Sequence edits in a minibinder designed against a type III secretion apparatus protein

The target was a type III secretion apparatus protein from Enterobacterales, with the sequence: MNQKHDAAENQTEDMDVVFDELCQALMEGASYKDIYGIPQSTMDGLYAYAYEFYEQGKLKEAETFFRFLSIYDFYNTDYVMGLAAVYQLTKRYEKAVELYSLAFVLAKDDYRPLFHAGQCNLMLKKSSAALHCFESTFNGSDDLELKQKSSVYLTALKKNLTESEPAEG

The starting minibinder had the sequence: MTRDAFERLLRRHLIRNAVAPSALSSETLERILEILSDDDDSTPEEKGERLLRILEASEPDLDAAEEEADELLRRWERRRR

The predicted pose of the binder on its target:
Amino acid sequence: MNQKHDAAENQTEDMDVVFDELCQALMEGASYKDIYGIPQSTMDGLYAYAYEFYEQGKLKEAETFFRFLSIYDFYNTDYVMGLAAVYQLTKRYEKAVELYSLAFVLAKDDYRPLFHAGQCNLMLKKSSAALHCFESTFNGSDDLELKQKSSVYLTALKKNLTESEPAEG
Amino acid sequence: MTRDAFERLLRRHLIRNAVAPSALSSETLERILEILSDDDDSTPEEKGERLLRILEASEPDLDAAEEEADELLRRWERRRR
């Protein structure tokens, strides 16, 4: 009795199928740059300008370039990390954490995004999230310099927690 | 993160990009390529400023597009529950 079909459910299922097919095509290796026919040489050229603006401290300009790059090829972790770094440097820490988390999931074996997410969580006063980021980076990374940097943050965070509250059992 | 949560995050990101990228024309892309390939007397700084103006003029309101994509995704998630 409560299971009547209506046309709205059929239209919703058709939209879901269309979106799933687009998502699958993009995940199977197509990116918006491929769909729109943007040559990789064009993406590389724009990245070079984005990086130069970033190095000069022209962060609004760099943001424009990195945003374009990350929209048209979000599989490229350098583009996503560039945008996240601009958000971090302009104190938009919540957005930076979202982008660094995406970069970490996409890159798989690169812990640099997770380390930077830890720094952003400290600025957000989220000490437990920051501790998790630095612990995961220290334990998971093969990059000795990154592990050493993470260790500095871990030592400072654990010292403050121990001095402020008694350690549990 | 579960595989289902990861897949939802990825779908949300792709929907946001599908809403946003429709603002860029093929003619704009050709202009970008020409500036990058141009071997004239322009300095890198001059080329960077021209590219910046093109990208700024072509950029949609990404915050508005992101909110629209989030609303669409929330509607679909409610129907699936």

All structures and effects on binding described here were computed, and none was measured.

The first variant combined H13S and G48L and was a much poorer predicted binder than the starting design. Binder His13 had rested against target Phe74 and Leu102, while binder Gly48 lay close to target Tyr49, Phe53 and Phe65. The variant could not be placed reliably. Serine may have left a gap, or leucine may have crowded the aromatic rings.

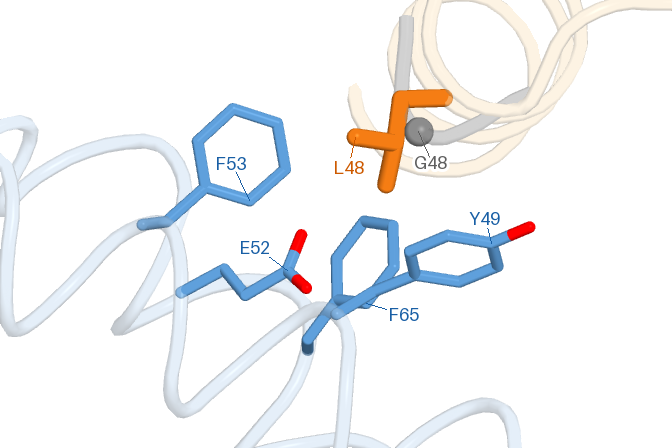
G48L is shown with the old residue in gray, the new side chain in orange, and target Tyr49, Glu52, Phe53 and Phe65 in blue. Only one of the repeated predictions is pictured each time, with dashes for its possible hydrogen bonds; a bond that most other predictions lack is treated as absent in the text.

With I15L and L62I, the modelled interaction was essentially unchanged, and the parent sequence was kept. Binder Leu15 met target Phe19 as isoleucine had, consistent with their similar size and hydrophobicity. Binder position 62 lost its contact with target Arg67 at no evident net cost.

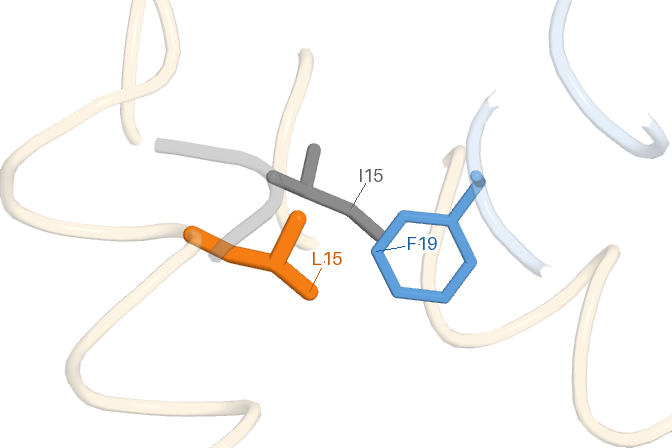
I15L is shown beside target Phe19.

The variant carrying L9I and E59N came out ahead in the prediction and became the parent sequence. Binder Ile9 brushed target Glu98, Ser101 and Leu102, where leucine had made no lasting contact. Binder position 59 gave up its salt bridge to target Arg67, but binder Asp63 and Glu66 both formed one. This rearranged charge pairing may have helped, although neither edit was tested alone.

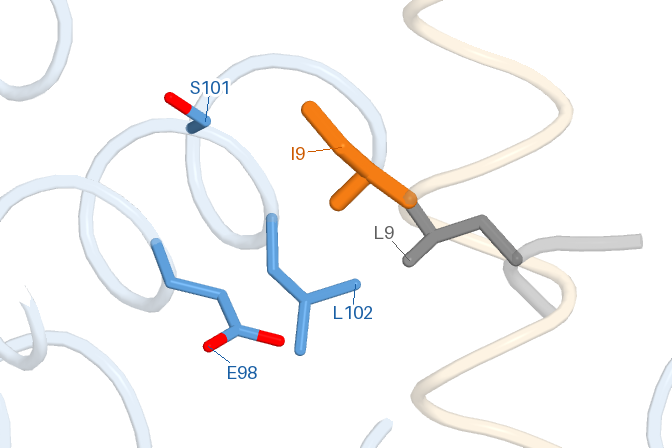
L9I is shown with target Glu98, Ser101 and Leu102.

Together, I15E and R75Q were expected to hurt badly, and no dependable binding arrangement emerged. Binder Ile15 had lain against target Phe19, whereas binder Arg75 had no regular partner. Placing a carboxylate against a nonpolar ring was therefore the likelier cause.

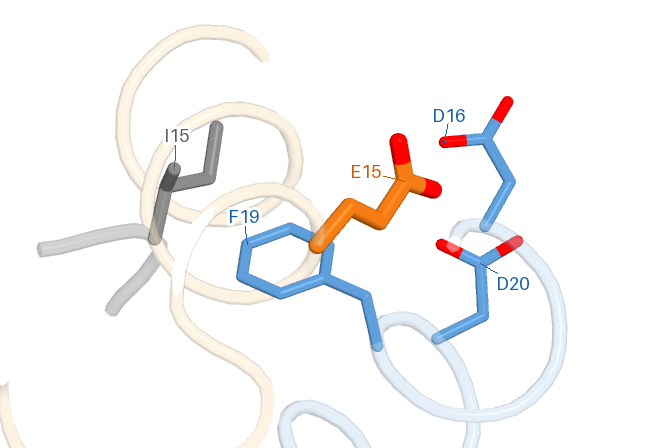
I15E is overlaid on the earlier design's pose, with target Asp16, Phe19 and Asp20.

L55K and L72M gave a far poorer predicted binder, whose position on the target was uncertain. Binder Leu55 had nestled against target Phe65 and Phe68, while binder Leu72 made no sustained contact in the parent sequence. Burying a charged lysine beside those rings would probably be costly.

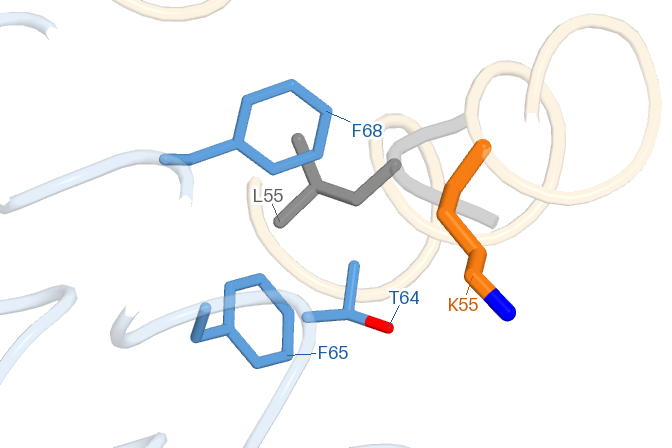
L55K is shown with target Thr64, Phe65 and Phe68.

After K47I and E56L, the modelled interaction became much weaker. Binder Lys47 had lain along target Tyr49, but the binder shifted and its Ile47 met target Arg67 and Phe68 instead. Binder position 56 lost a glancing contact with target Thr64. Binder Leu14 also left target Phe74, and binder Leu36 left target Gly45 and Tyr49, so the added hydrophobic surface apparently came at the expense of existing packing.

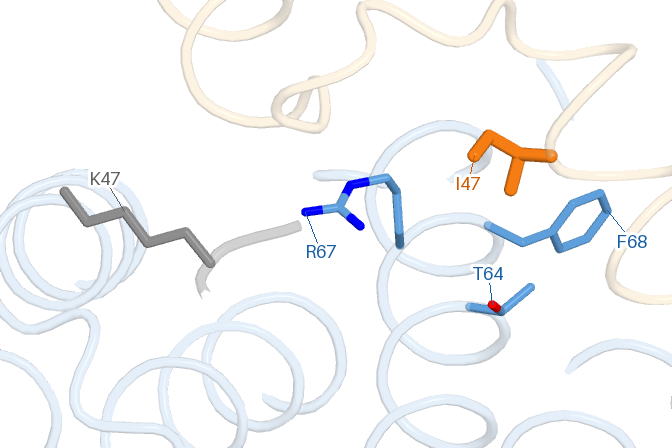
K47I is shown with target Thr64, Arg67 and Phe68, the old binder overlaid on the new pose.

M1T with I9F made little difference to predicted binding and was not retained. Binder position 1 lost faint contacts with target Ser101 and His132, while binder Phe9 settled against target Leu99 and Leu102. The ring made fuller contact than isoleucine had, without a net benefit for the pair.

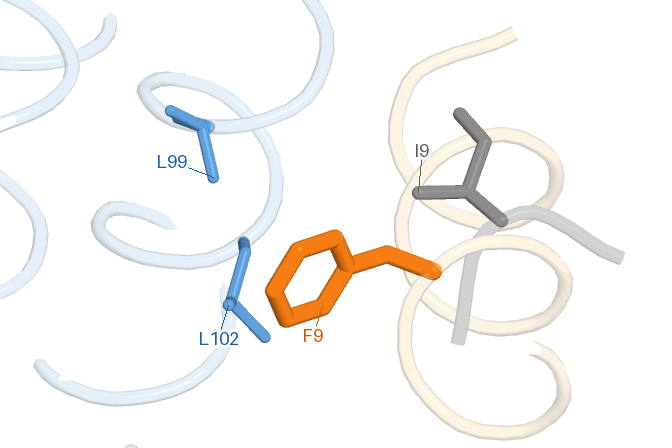
I9F is shown with target Leu99 and Leu102, the old binder overlaid on the new pose.

The combination of L24P, L29F and L55A finished about level with the parent sequence in the prediction and was set aside. Binder Pro24 kept the loop against target Phe68 and Tyr72, and binder Phe29 engaged target Ile38 more fully than leucine had. Binder Ala55 still reached target Phe68 but no longer Phe65. Gains and losses in nonpolar contact may have cancelled.

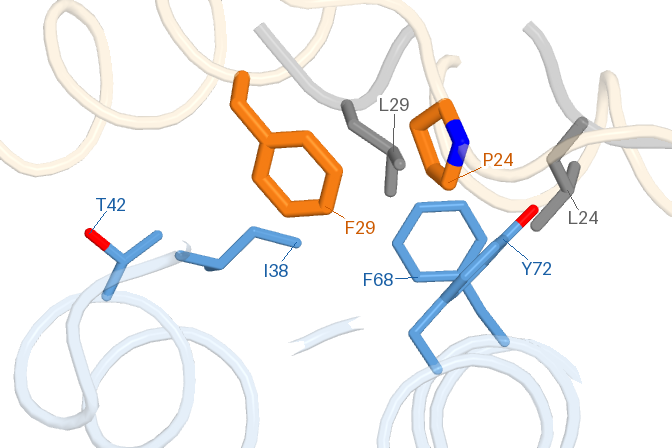
L24P and L29F are shown with target Ile38, Thr42, Phe68 and Tyr72, the old binder overlaid on the new pose.

A variant with L14G and I32V was expected to be a much weaker binder and had no well-defined placement. Binder Leu14 had covered target Cys23, Leu26 and Phe74, and binder Ile32 had met target Leu46. Both edits removed hydrophobic bulk, and glycine may also have destabilized the binder's first helix.

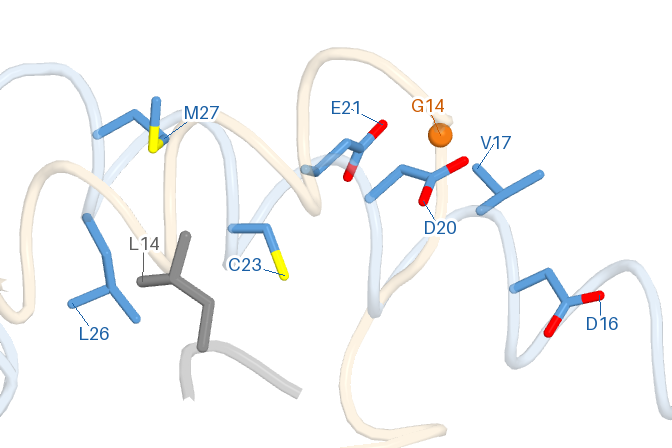
L14G is overlaid on the earlier design's pose, with target residues including Cys23, Leu26 and Met27.

R12A and E66H put the next variant far behind in the prediction. The salt bridge from binder Arg12 to target Glu98 disappeared, and that from binder Glu66 to target Arg67 gave way to a marginal histidine contact. Neither replacement supplied the complementary charge, suggesting that at least one of these pairs mattered.

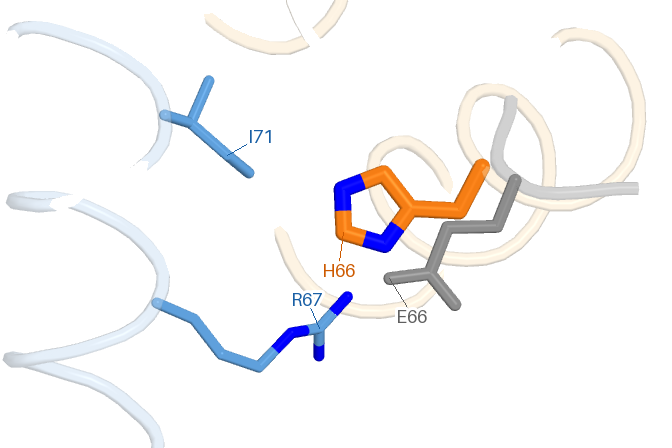
E66H is shown with target Arg67 and Ile71.

Introducing I15N, I32Y and L55F greatly weakened the modelled interaction and left no trustworthy complex. The original binder residues had touched target Phe19, Leu46, and the Phe65 and Phe68 pair, respectively. Polar asparagine may have suited the first site poorly, and the new rings may have overfilled the others, but these effects could not be separated.

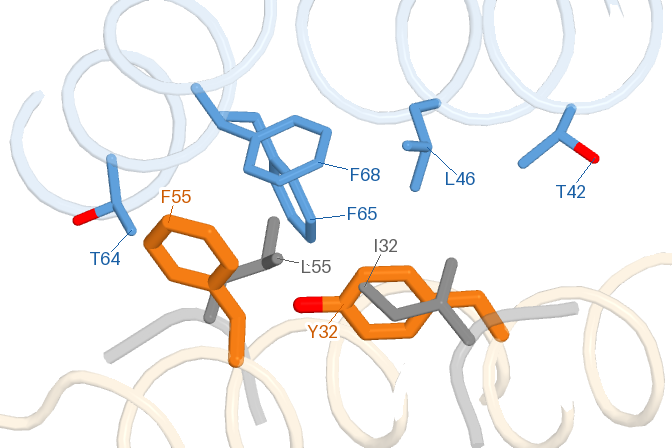
L55F and I32Y are shown with target Thr42, Leu46, Thr64, Phe65 and Phe68.

E56Y and L62Q produced a much poorer predicted binder, with no reliable fit to the target. Binder Glu56 had only grazed target Thr64, whereas binder Leu62 had leaned on target Arg67 and Ile71. Glutamine may have been too polar there. However, the earlier L62I variant had tolerated losing contact at this position, so the bulky tyrosine was also a plausible cause.

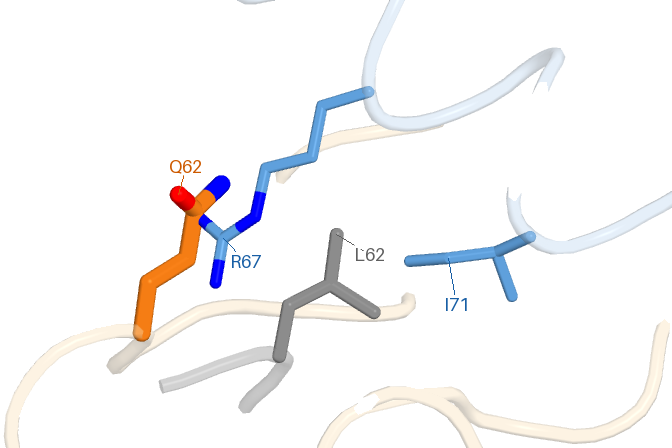
L62Q is overlaid on the earlier design's pose, with target Arg67 and Ile71.

Together, L73F and R79H were expected to help, and both were carried forward. Binder position 73 had no persistent target contact before or after. Binder position 79 exchanged a salt bridge with target Asp16 for a slight touch on target Glu9. These contacts did not explain the gain.

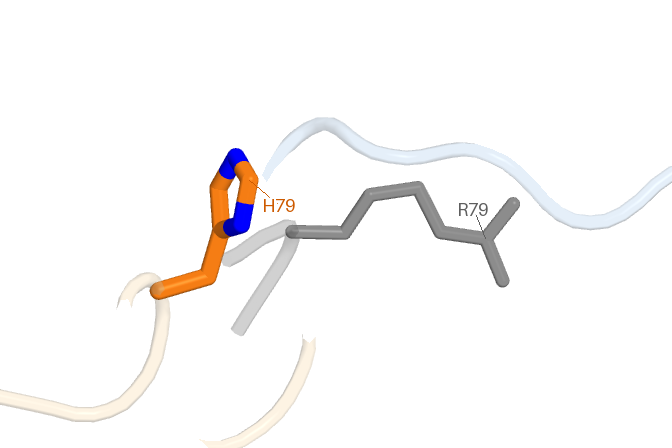
R79H is shown with the old binder overlaid on the new pose and no target residue near enough to draw.

With A20M and L36Y, the modelled interaction became stronger, and this variant became the parent sequence. Binder Met20 kept alanine's contact with target Ile71 while offering more nonpolar surface. Binder Tyr36 preserved leucine's contacts with target Thr42 and Gly45, lost that with Tyr49, and hydrogen-bonded to the backbone of target Leu46. The binder also shifted, bringing its Pro21 against target Ile71, so either side chain or the repositioning could have contributed.

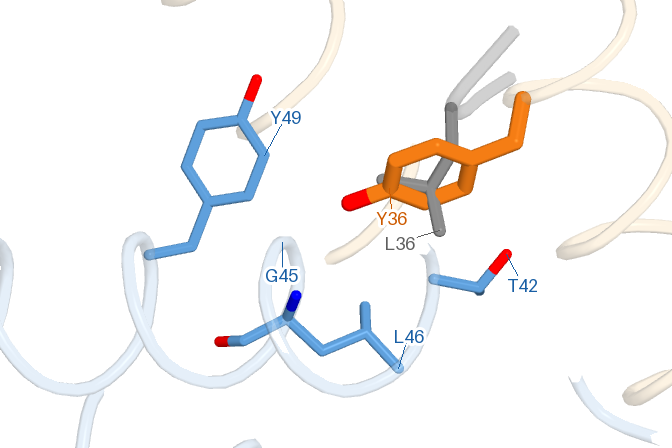
L36Y is shown with target Thr42, Gly45, Leu46 and Tyr49.

L55I and H79R left predicted binding about where it was, and neither was adopted. Binder Ile55 maintained contact with target Phe65 and Phe68 and added Thr64, in keeping with a site that accepted aliphatic side chains. Neither residue at binder position 79 now engaged the target consistently, and the uneventful reversal suggested that histidine was not essential.

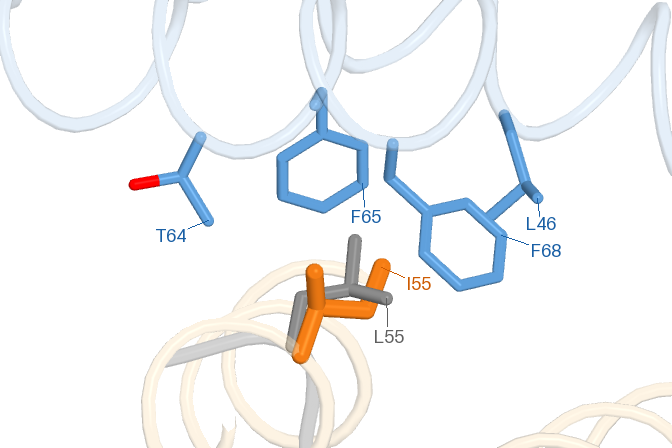
L55I is shown with target Leu46, Thr64, Phe65 and Phe68.

The variant bearing P21A, L33V and W76Y was a better predicted binder, and all three edits were kept. Binder Ala21 stayed against target Tyr32 and traded target Ile71 for Tyr72, to which it made a backbone hydrogen bond. Replacing proline frees a backbone amide and relaxes a helix, which may have allowed this. Binder Val33 firmed up a light contact with target Pro39, and binder Tyr76 reached target Asp16 where tryptophan had lacked a stable partner. Elsewhere, binder Leu10 and Leu14 gained contact with target Phe74 and binder Arg16 paired with target Glu98, although binder Tyr36 and Asn59 lost hydrogen bonds. No single edit could be credited.

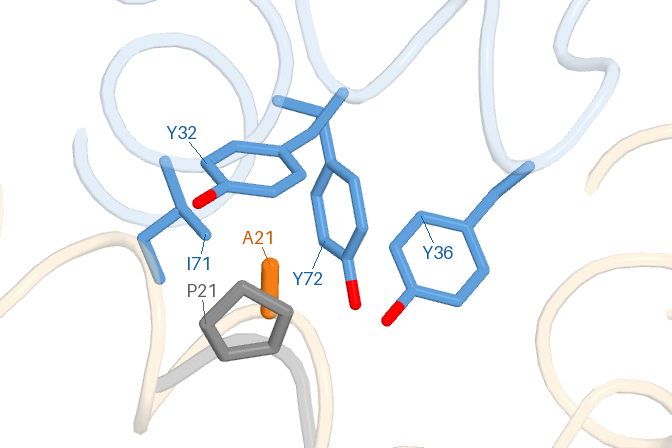
P21A is shown with target Tyr32, Tyr36, Ile71 and Tyr72.

This variant was the best overall and was expected to be a far stronger binder than the starting design, with a confidently modelled interface. It carried L9I, A20M, P21A, L33V, L36Y, E59N, L73F, W76Y and R79H, giving the sequence: MTRDAFERILRRHLIRNAVMASALSSETLERIVEIYSDDDDSTPEEKGERLLRILEASNPDLDAAEEEADELFRRYERHRR

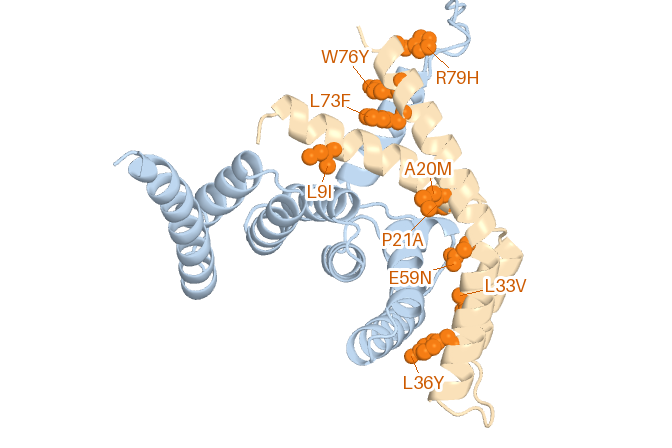
The final complex is shown with the target in pale blue, the binder in pale orange, and side chains that differ from the start as orange spheres.

The predictions favored a broad hydrophobic face fitted to the target's aromatic residues. In the binder's first helix, Leu10, His13 and Leu14 covered target Phe74, and position 15 suited isoleucine or leucine against target Phe19. Nonpolar binder residues 9, 20 and 21 met target Leu102, Ile71 and Tyr72, respectively. Binder Leu24, Leu29, Ile32, Leu51, Leu52 and Leu55 supplied aliphatic packing around target Phe65 and Phe68, while binder Tyr36 lay over target Thr42, Gly45 and Tyr49.

The predictions also favored complementary charges, with binder Arg12 and Arg16 facing target Glu98, and binder Asp63 and Glu66 facing target Arg67. Although edits were always tested in combination, the results argued against removing such pairs, placing polar or charged residues at binder positions 15 and 55, reducing position 14 to glycine, or adding bulk at positions 32, 48 and 55.